The starting design is a 69-residue helical minibinder against a transcription regulator PadR N-terminal domain-containing protein from Actinomycetota. Every structure here is a prediction, and every binding outcome is computed from those models rather than measured.

Target sequence: MRADHLTQLRKGALELAVLALLDRAPSYGFEIVEGLAGLSGLEATTGTIYPLLTRLKNSGLVGTTWRESPKGPPRKYYTLSDAGRTELADQAAAWRQVVAAMDTLLREESR

Starting binder: SMFERIRAYATDELLERAIREFRAIMRQAREEAREEGIEDDGTGGLSAEDREEFFEDLFADIVDLAHDQ

Backbone model:
């Protein structure tokens, strides 16, 4: 079954959203999923987020660090690298251009 | 190893949960690769090393959340 239209549109934005979250603070995988769940239209599952984080790490856009936990095992945090900040800026600029273009087109339908 | 450090905090149930979630994620990745016209090689576009690191990350998060009440 083909995904609905909202899911199709969101695929391109999820990487940008993850980079933007990591720019605010280092985070771990489930925290990223929770962060997106609070943003209407950007919800994602662990099934989407973990492979994305792995690809971002392999591309050098994201680093990882283990942080000790007082009550349990160490937790892996993802961090935005310098290359990741550059990519975020580039993707954010491209996103804003697409949004502006679509807003222009869709406004023509509104009277 | 980091797996052994994480395993020490996990029940068999948590390990089984991590394996189930990992399998579900790999299935989703393979489905996405096929939709893009990439021949399915069973990896979802990830190397063996990447899949191992991914599983370790997922397992650590699952175990840590179970301990972090």
């Amino acid at each position: 079954m083909r995904a609905d239209h909202l899911t199709q549109l969101r695929k391109g934005a999820l990487e940008l959203a993850v980079l933007a979250l990591l720019d605010r603070a280092p985070s771990y995988g489930f925290e990223i999923v929770e962060g997106l769940a609070g943003l209407s239209g950007l919800e994602a599952t662990t099934g989407t987020i973990y492979p994305l984080l792995t690809r971002l790490k392999n591309s050098g856009l994201v680093g990882t660090t283990w942080r000790e936990s007082p009550k349990g095992p160490p937790r892996k945090y993802y961090t935005l690298s310098d290359a990741g900040r550059t990519e975020l800026a580039d993707q954010a600029a491209a996103w804003r251009q697409v949004v502006a273009a679509m807003d222009t087109l869709l406004r023509e339908e509104s009277r | 190893s980091m797996f052994e450090r994480i395993r020490a905090y996990a029940t068999d149930e948590l390990l089984e949960r991590a394996i189930r979630e990992f399998r579900a994620i790999m299935r989703q990745a393979r489905e996405e690769a096929r939709e893009e016209g990439i021949e399915d090689d069973g990896t979802g576009g990830l190397s063996a090393e990447d899949r191992e690191e991914f599983f370790e990350d997922l397992f650590a998060d699952i175990v840590d959340l179970a301990h972090d009440q």

Binder helix 3 supplies most of the interface. Its F54 and L58 rest against target Y50, while I62 and L65 cover target F30. Between them, binder D61 hydrogen-bonds to target Y50 and the G29 backbone. Other acids along this helix pair with target K57, K76 and R75. Helix 1 lies against target W66 and the G72–P74 loop, and helix 2 reaches target T46, G47 and P51 through I25.

Each design makes one swap in the binder and is compared with the reference, the best design so far, which is initially the start.

## Design 1: E35D

E35D leaves predicted binding unchanged. Neither acid makes a lasting target contact from this helix 2 position, so shortening the side chain probably matters little. Elsewhere, binder E53 gains a salt bridge to target K76.

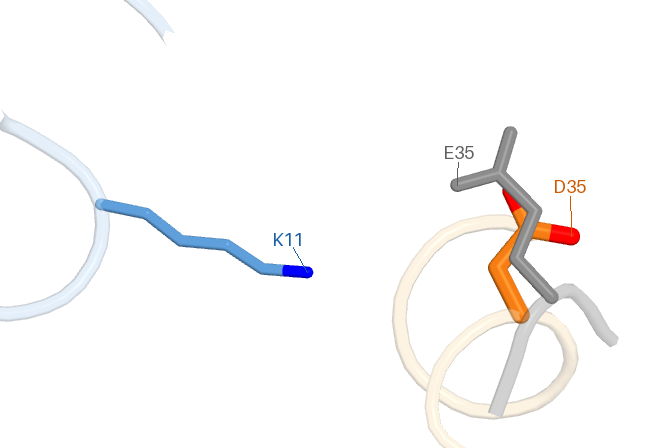
E35D is shown with target K11, with the old side chain in gray, the new one in orange and the target in blue. Dashes in these pictures mark polar contacts in a single prediction; the discussion ignores those that don't recur across predictions.

## Design 2: A60V

With A60V, the design ranks about the same. Alanine and valine both lean on target W66 from helix 3, suggesting room for a slightly larger group but no reward for it.

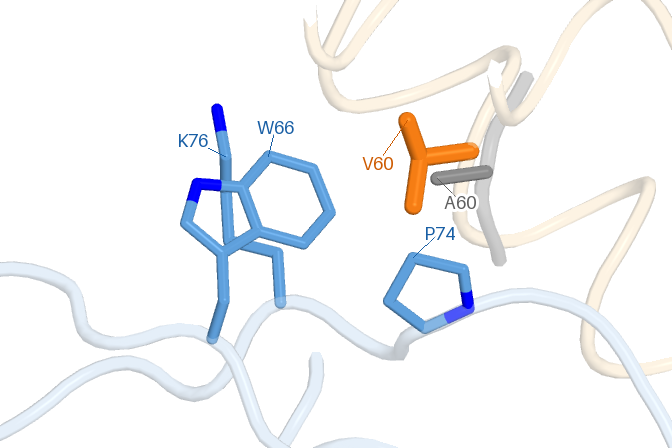
A60V with target W66, P74 and K76.

## Design 3: M2Q

Predicted affinity holds level after M2Q. On helix 1, methionine touches target W66 and P74, whereas glutamine keeps only W66. Binder A60 also loses target W66, and binder V63 loses target P73, so this patch seems to tolerate some loosening.

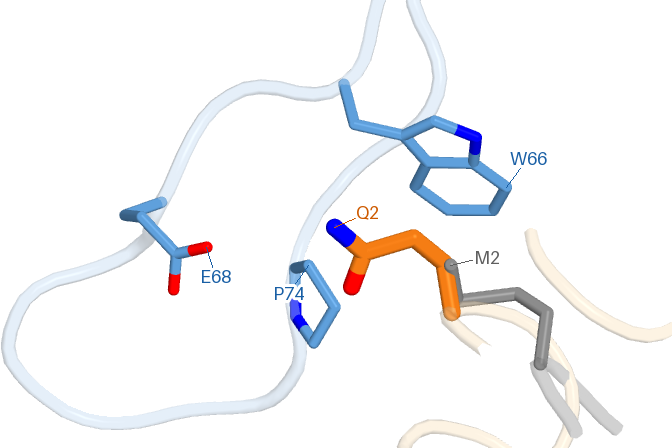
M2Q with target W66, E68 and P74.

## Design 4: E21R

E21R makes no appreciable difference to the ranking. Neither side chain engages the target consistently from helix 2, which probably explains why the charge can be reversed. Binder A60 again slips off target W66.

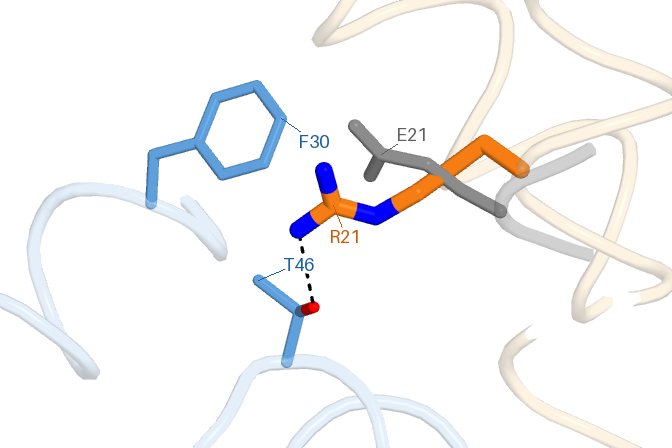
E21R with target F30 and T46.

## Design 5: I25V

I25V ranks alongside the reference. The shorter side chain on helix 2 still meets target G47 and P51 but gives up T46, a contact that appears dispensable. The start remains the reference.

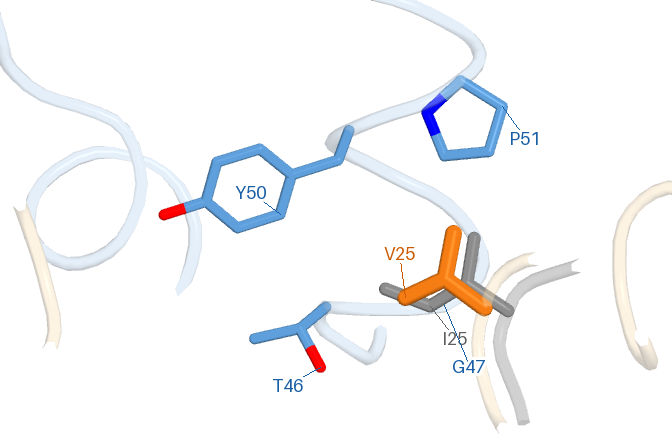
I25V with target T46, G47, Y50 and P51.

## Design 6: D64A

D64A improves predicted binding. Aspartate, late in helix 3, forms a salt bridge with target R75. Alanine loses that pairing but stays against the arginine, and binder L65 gains contact with target Y28. An acid pays to shed water at an interface, and this salt bridge may not cover the cost, especially with other binder acids nearby. D64A is carried forward.

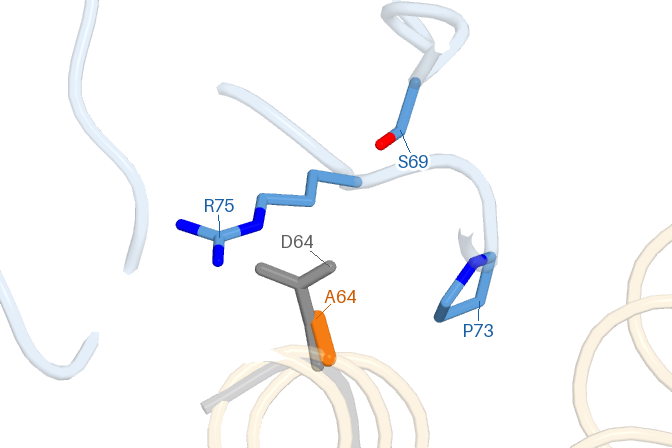
D64A with target S69, P73 and R75.

## Design 7: E36D

After E36D, predicted binding is unchanged. Glutamate on helix 2 reaches target K11 to form a salt bridge, while the shorter aspartate has no regular partner. That pairing apparently contributes little.

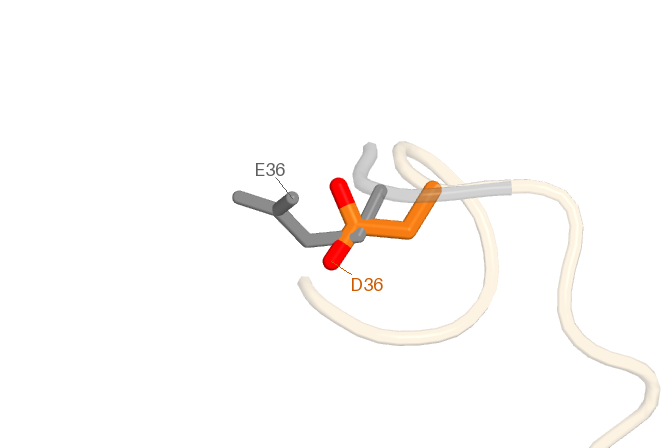
E36D, with the old binder overlaid on the new pose and no target residue close enough to draw.

## Design 8: A64S

A64S ranks about level with the reference. Serine only grazes target P73, P74 and R75, where alanine sits against R75, and binder L65 loses target Y28. A small neutral residue seems acceptable here even when polar. Alanine stays.

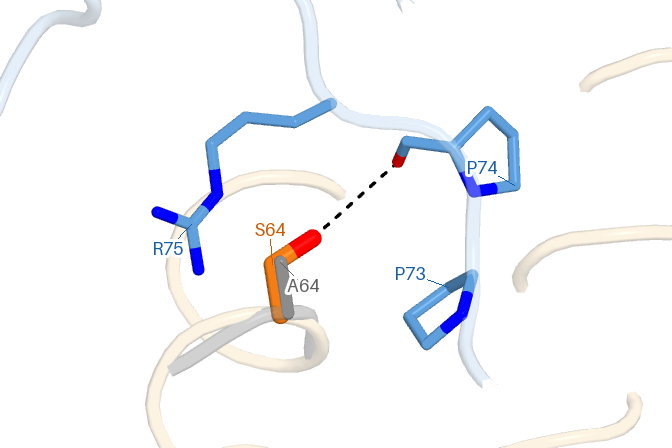
A64S with target P73, P74 and R75.

## Design 9: A64E

Predicted affinity decreases with A64E. Glutamate lies against target P73 as well as R75, but forms no salt bridge. Both acids rank below alanine while serine matches it, which suggests that this site prefers a small, uncharged side chain.

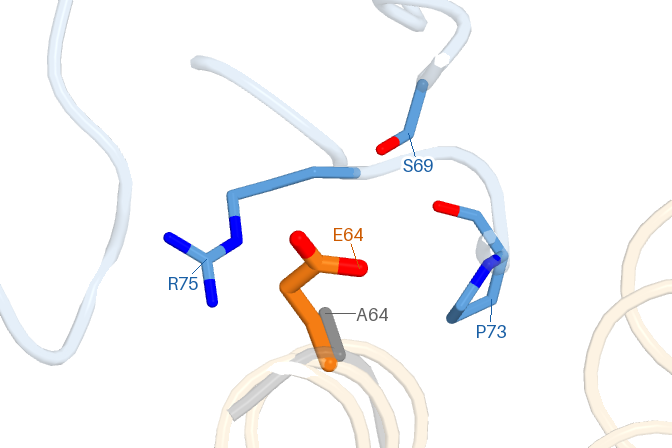
A64E with target S69, P73 and R75.

## Design 10: L65A

L65A ranks far better. Leucine, near the end of helix 3, touches target Y28 and F30, and alanine keeps only F30. Binder D61 gains a hydrogen bond to the target F30 backbone, while binder E56 and D57 settle against target W66 and Y78, respectively. The binder's I6 contact with target P74 disappears, as do the salt bridges from E36 and D57 to target K11 and K57.

Removing bulk plausibly lets helix 3 seat more favorably around D61. L65A joins D64A in the reference.

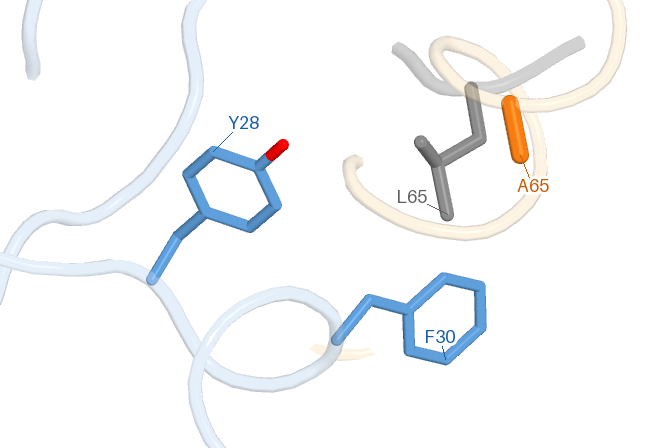
L65A with target Y28 and F30.

## Design 11: D61M

D61M sharply reduces predicted binding. In the reference, this helix 3 aspartate hydrogen-bonds to target Y50 and the backbone of G29 and F30, and holds target R75 through a salt bridge and a backbone hydrogen bond. Methionine rests against target F30, T46 and Y50 with none of those bonds. Binder L58 and I62 also lose target Y50 and F30, respectively. The likely problem is covering polar groups without offering them a partner, and new salt bridges elsewhere do not compensate.

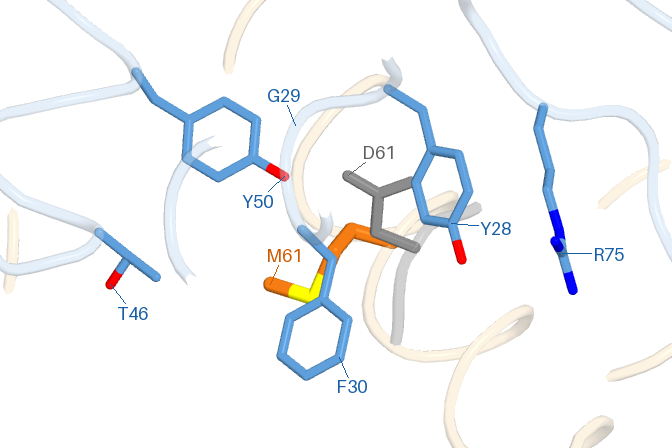
D61M with target Y28, G29, F30, T46, Y50 and R75.

## Design 12: D61G

The D61G design ranks far worse. Glycine merely brushes target F30, and the aspartate's polar network is gone. Since removing the side chain is also very costly, methionine's bulk alone is unlikely to explain the sensitivity here. The missing carboxylate is common to both swaps, although glycine may also loosen the helix.

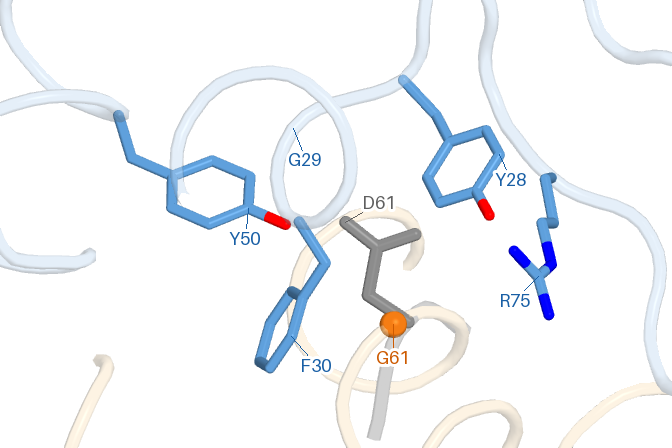
D61G with target Y28, G29, F30, Y50 and R75.

## Design 13: E53D

E53D leaves predicted affinity about where it was. Aspartate keeps the salt bridge from helix 3 to target K57 and adds one to K76. Extra pairing with these lysines seems to buy little, and the reference keeps glutamate.

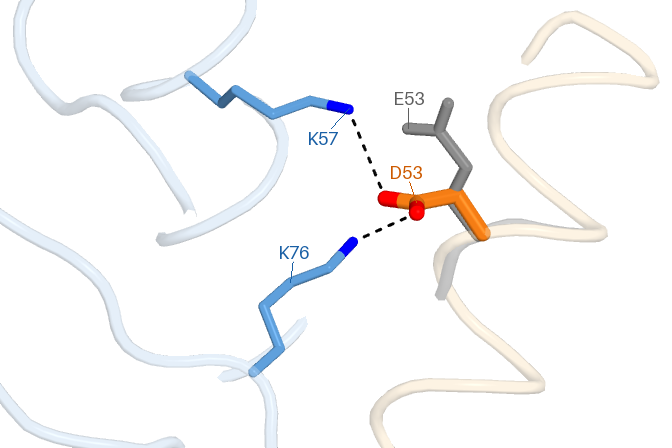
E53D with target K57 and K76.

## Design 14: F54I

Predicted affinity increases greatly with F54I. Phenylalanine on helix 3 contacts target Y50 and P51. Isoleucine keeps Y50 and trades P51 for T54, while binder I25 now reaches target Y50 too. The smaller, branched side chain may fit this target helix more snugly, though the modest contact changes do not fully explain so large a gain. F54I enters the reference.

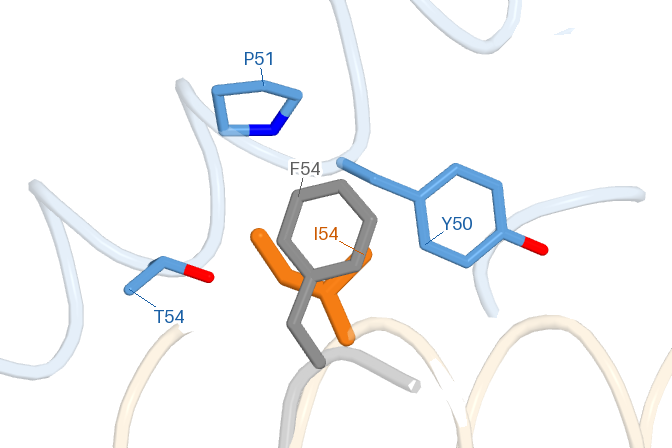
F54I with target Y50, P51 and T54.

## Design 15: D61E

D61E ranks worse. Glutamate preserves the hydrogen bonds to the target G29 and F30 backbone but loses the bonds to Y50 and R75. Charge alone appears insufficient: the extra methylene probably keeps the carboxylate from serving all these partners at once. Aspartate stays.

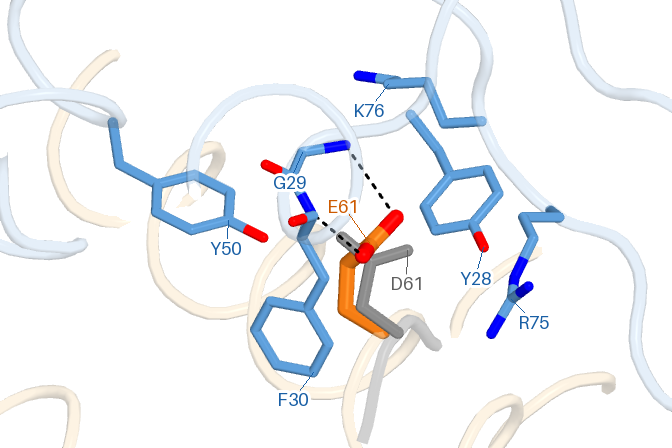
D61E with target Y28, G29, F30, Y50, R75 and K76.

## Design 16: I62G

With I62G, predicted binding is reduced. Isoleucine on helix 3 covers target F30, which glycine hardly reaches, and binder A64 loses target P73. Lost hydrophobic contact and a more flexible helix could both contribute, and this swap cannot separate them.

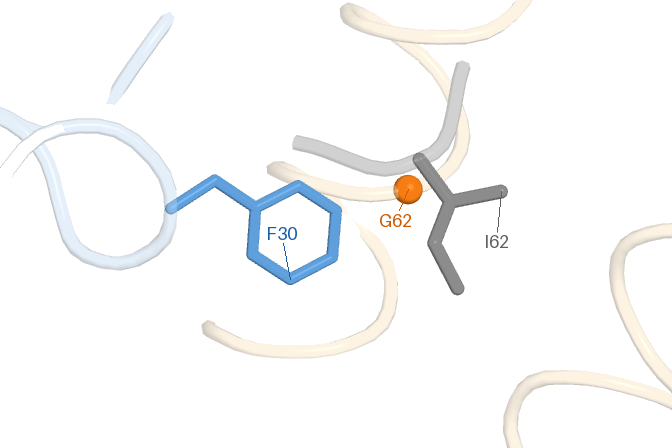
I62G with target F30.

## Design 17: D57A

D57A leaves the ranking essentially unchanged. Alanine on helix 3 still touches target Y50 and K76 but gives up Y78, including the hydrogen bond. Binder D61 also loses its backbone hydrogen bond with target R75. These bonds seem dispensable, or are offset as binder I6 and H67 meet target P74 and P73. The swap is not kept.

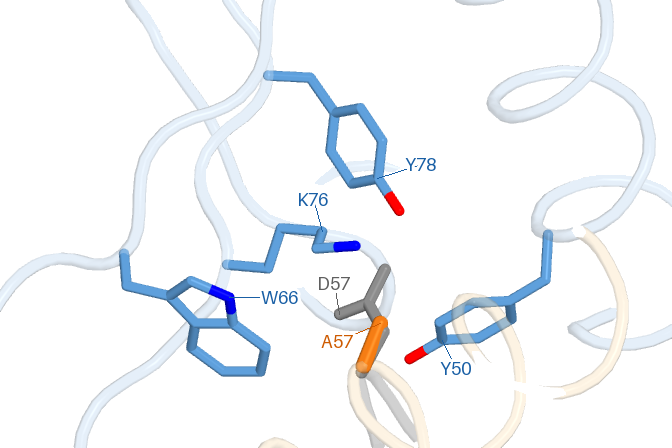
D57A with target Y50, W66, K76 and Y78.

## The resulting design and the target's preferences

The best design is design 14, which combines D64A, L65A and F54I. It ranks far better than the start, and its interface is predicted with confidence.

Final binder: SMFERIRAYATDELLERAIREFRAIMRQAREEAREEGIEDDGTGGLSAEDREEIFEDLFADIVAAAHDQ

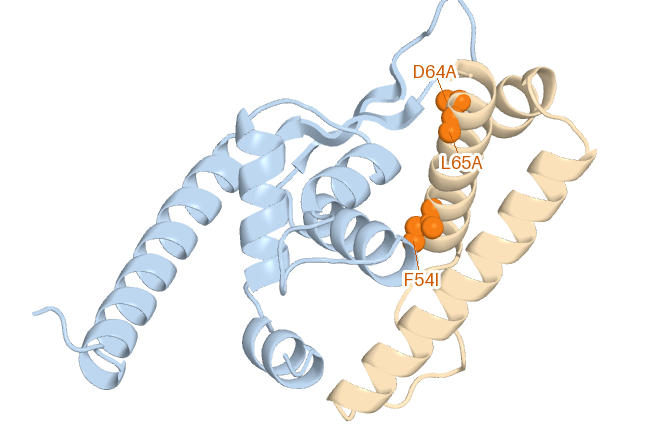
The final complex, with the target in pale blue, the binder in pale orange and the side chains that differ from the start as orange spheres.

The predictions favor a helix anchored by aspartate at binder position 61, where it can bond to the target's G29–F30 backbone, Y50 and R75. Around it, they favor a small neutral residue at 64, alanine over leucine at 65, isoleucine over phenylalanine at 54, and a hydrophobic side chain such as isoleucine at 62 against target F30. Binder I25 and L58 complete the modelled cover of target Y50, and helix 1 lies along target W66 and the nearby loop, though L58 and most of helix 1 are untested.

The swaps tried at binder positions 2, 21, 25, 35, 36, 53, 57 and 60 make little difference, and extra salt bridges to the target's lysines bring no evident predicted gain. The predictions argue against replacing D61, even with glutamate, and against an acid at 64, glycine at 62, or the bulkier side chains tried at 54 and 65.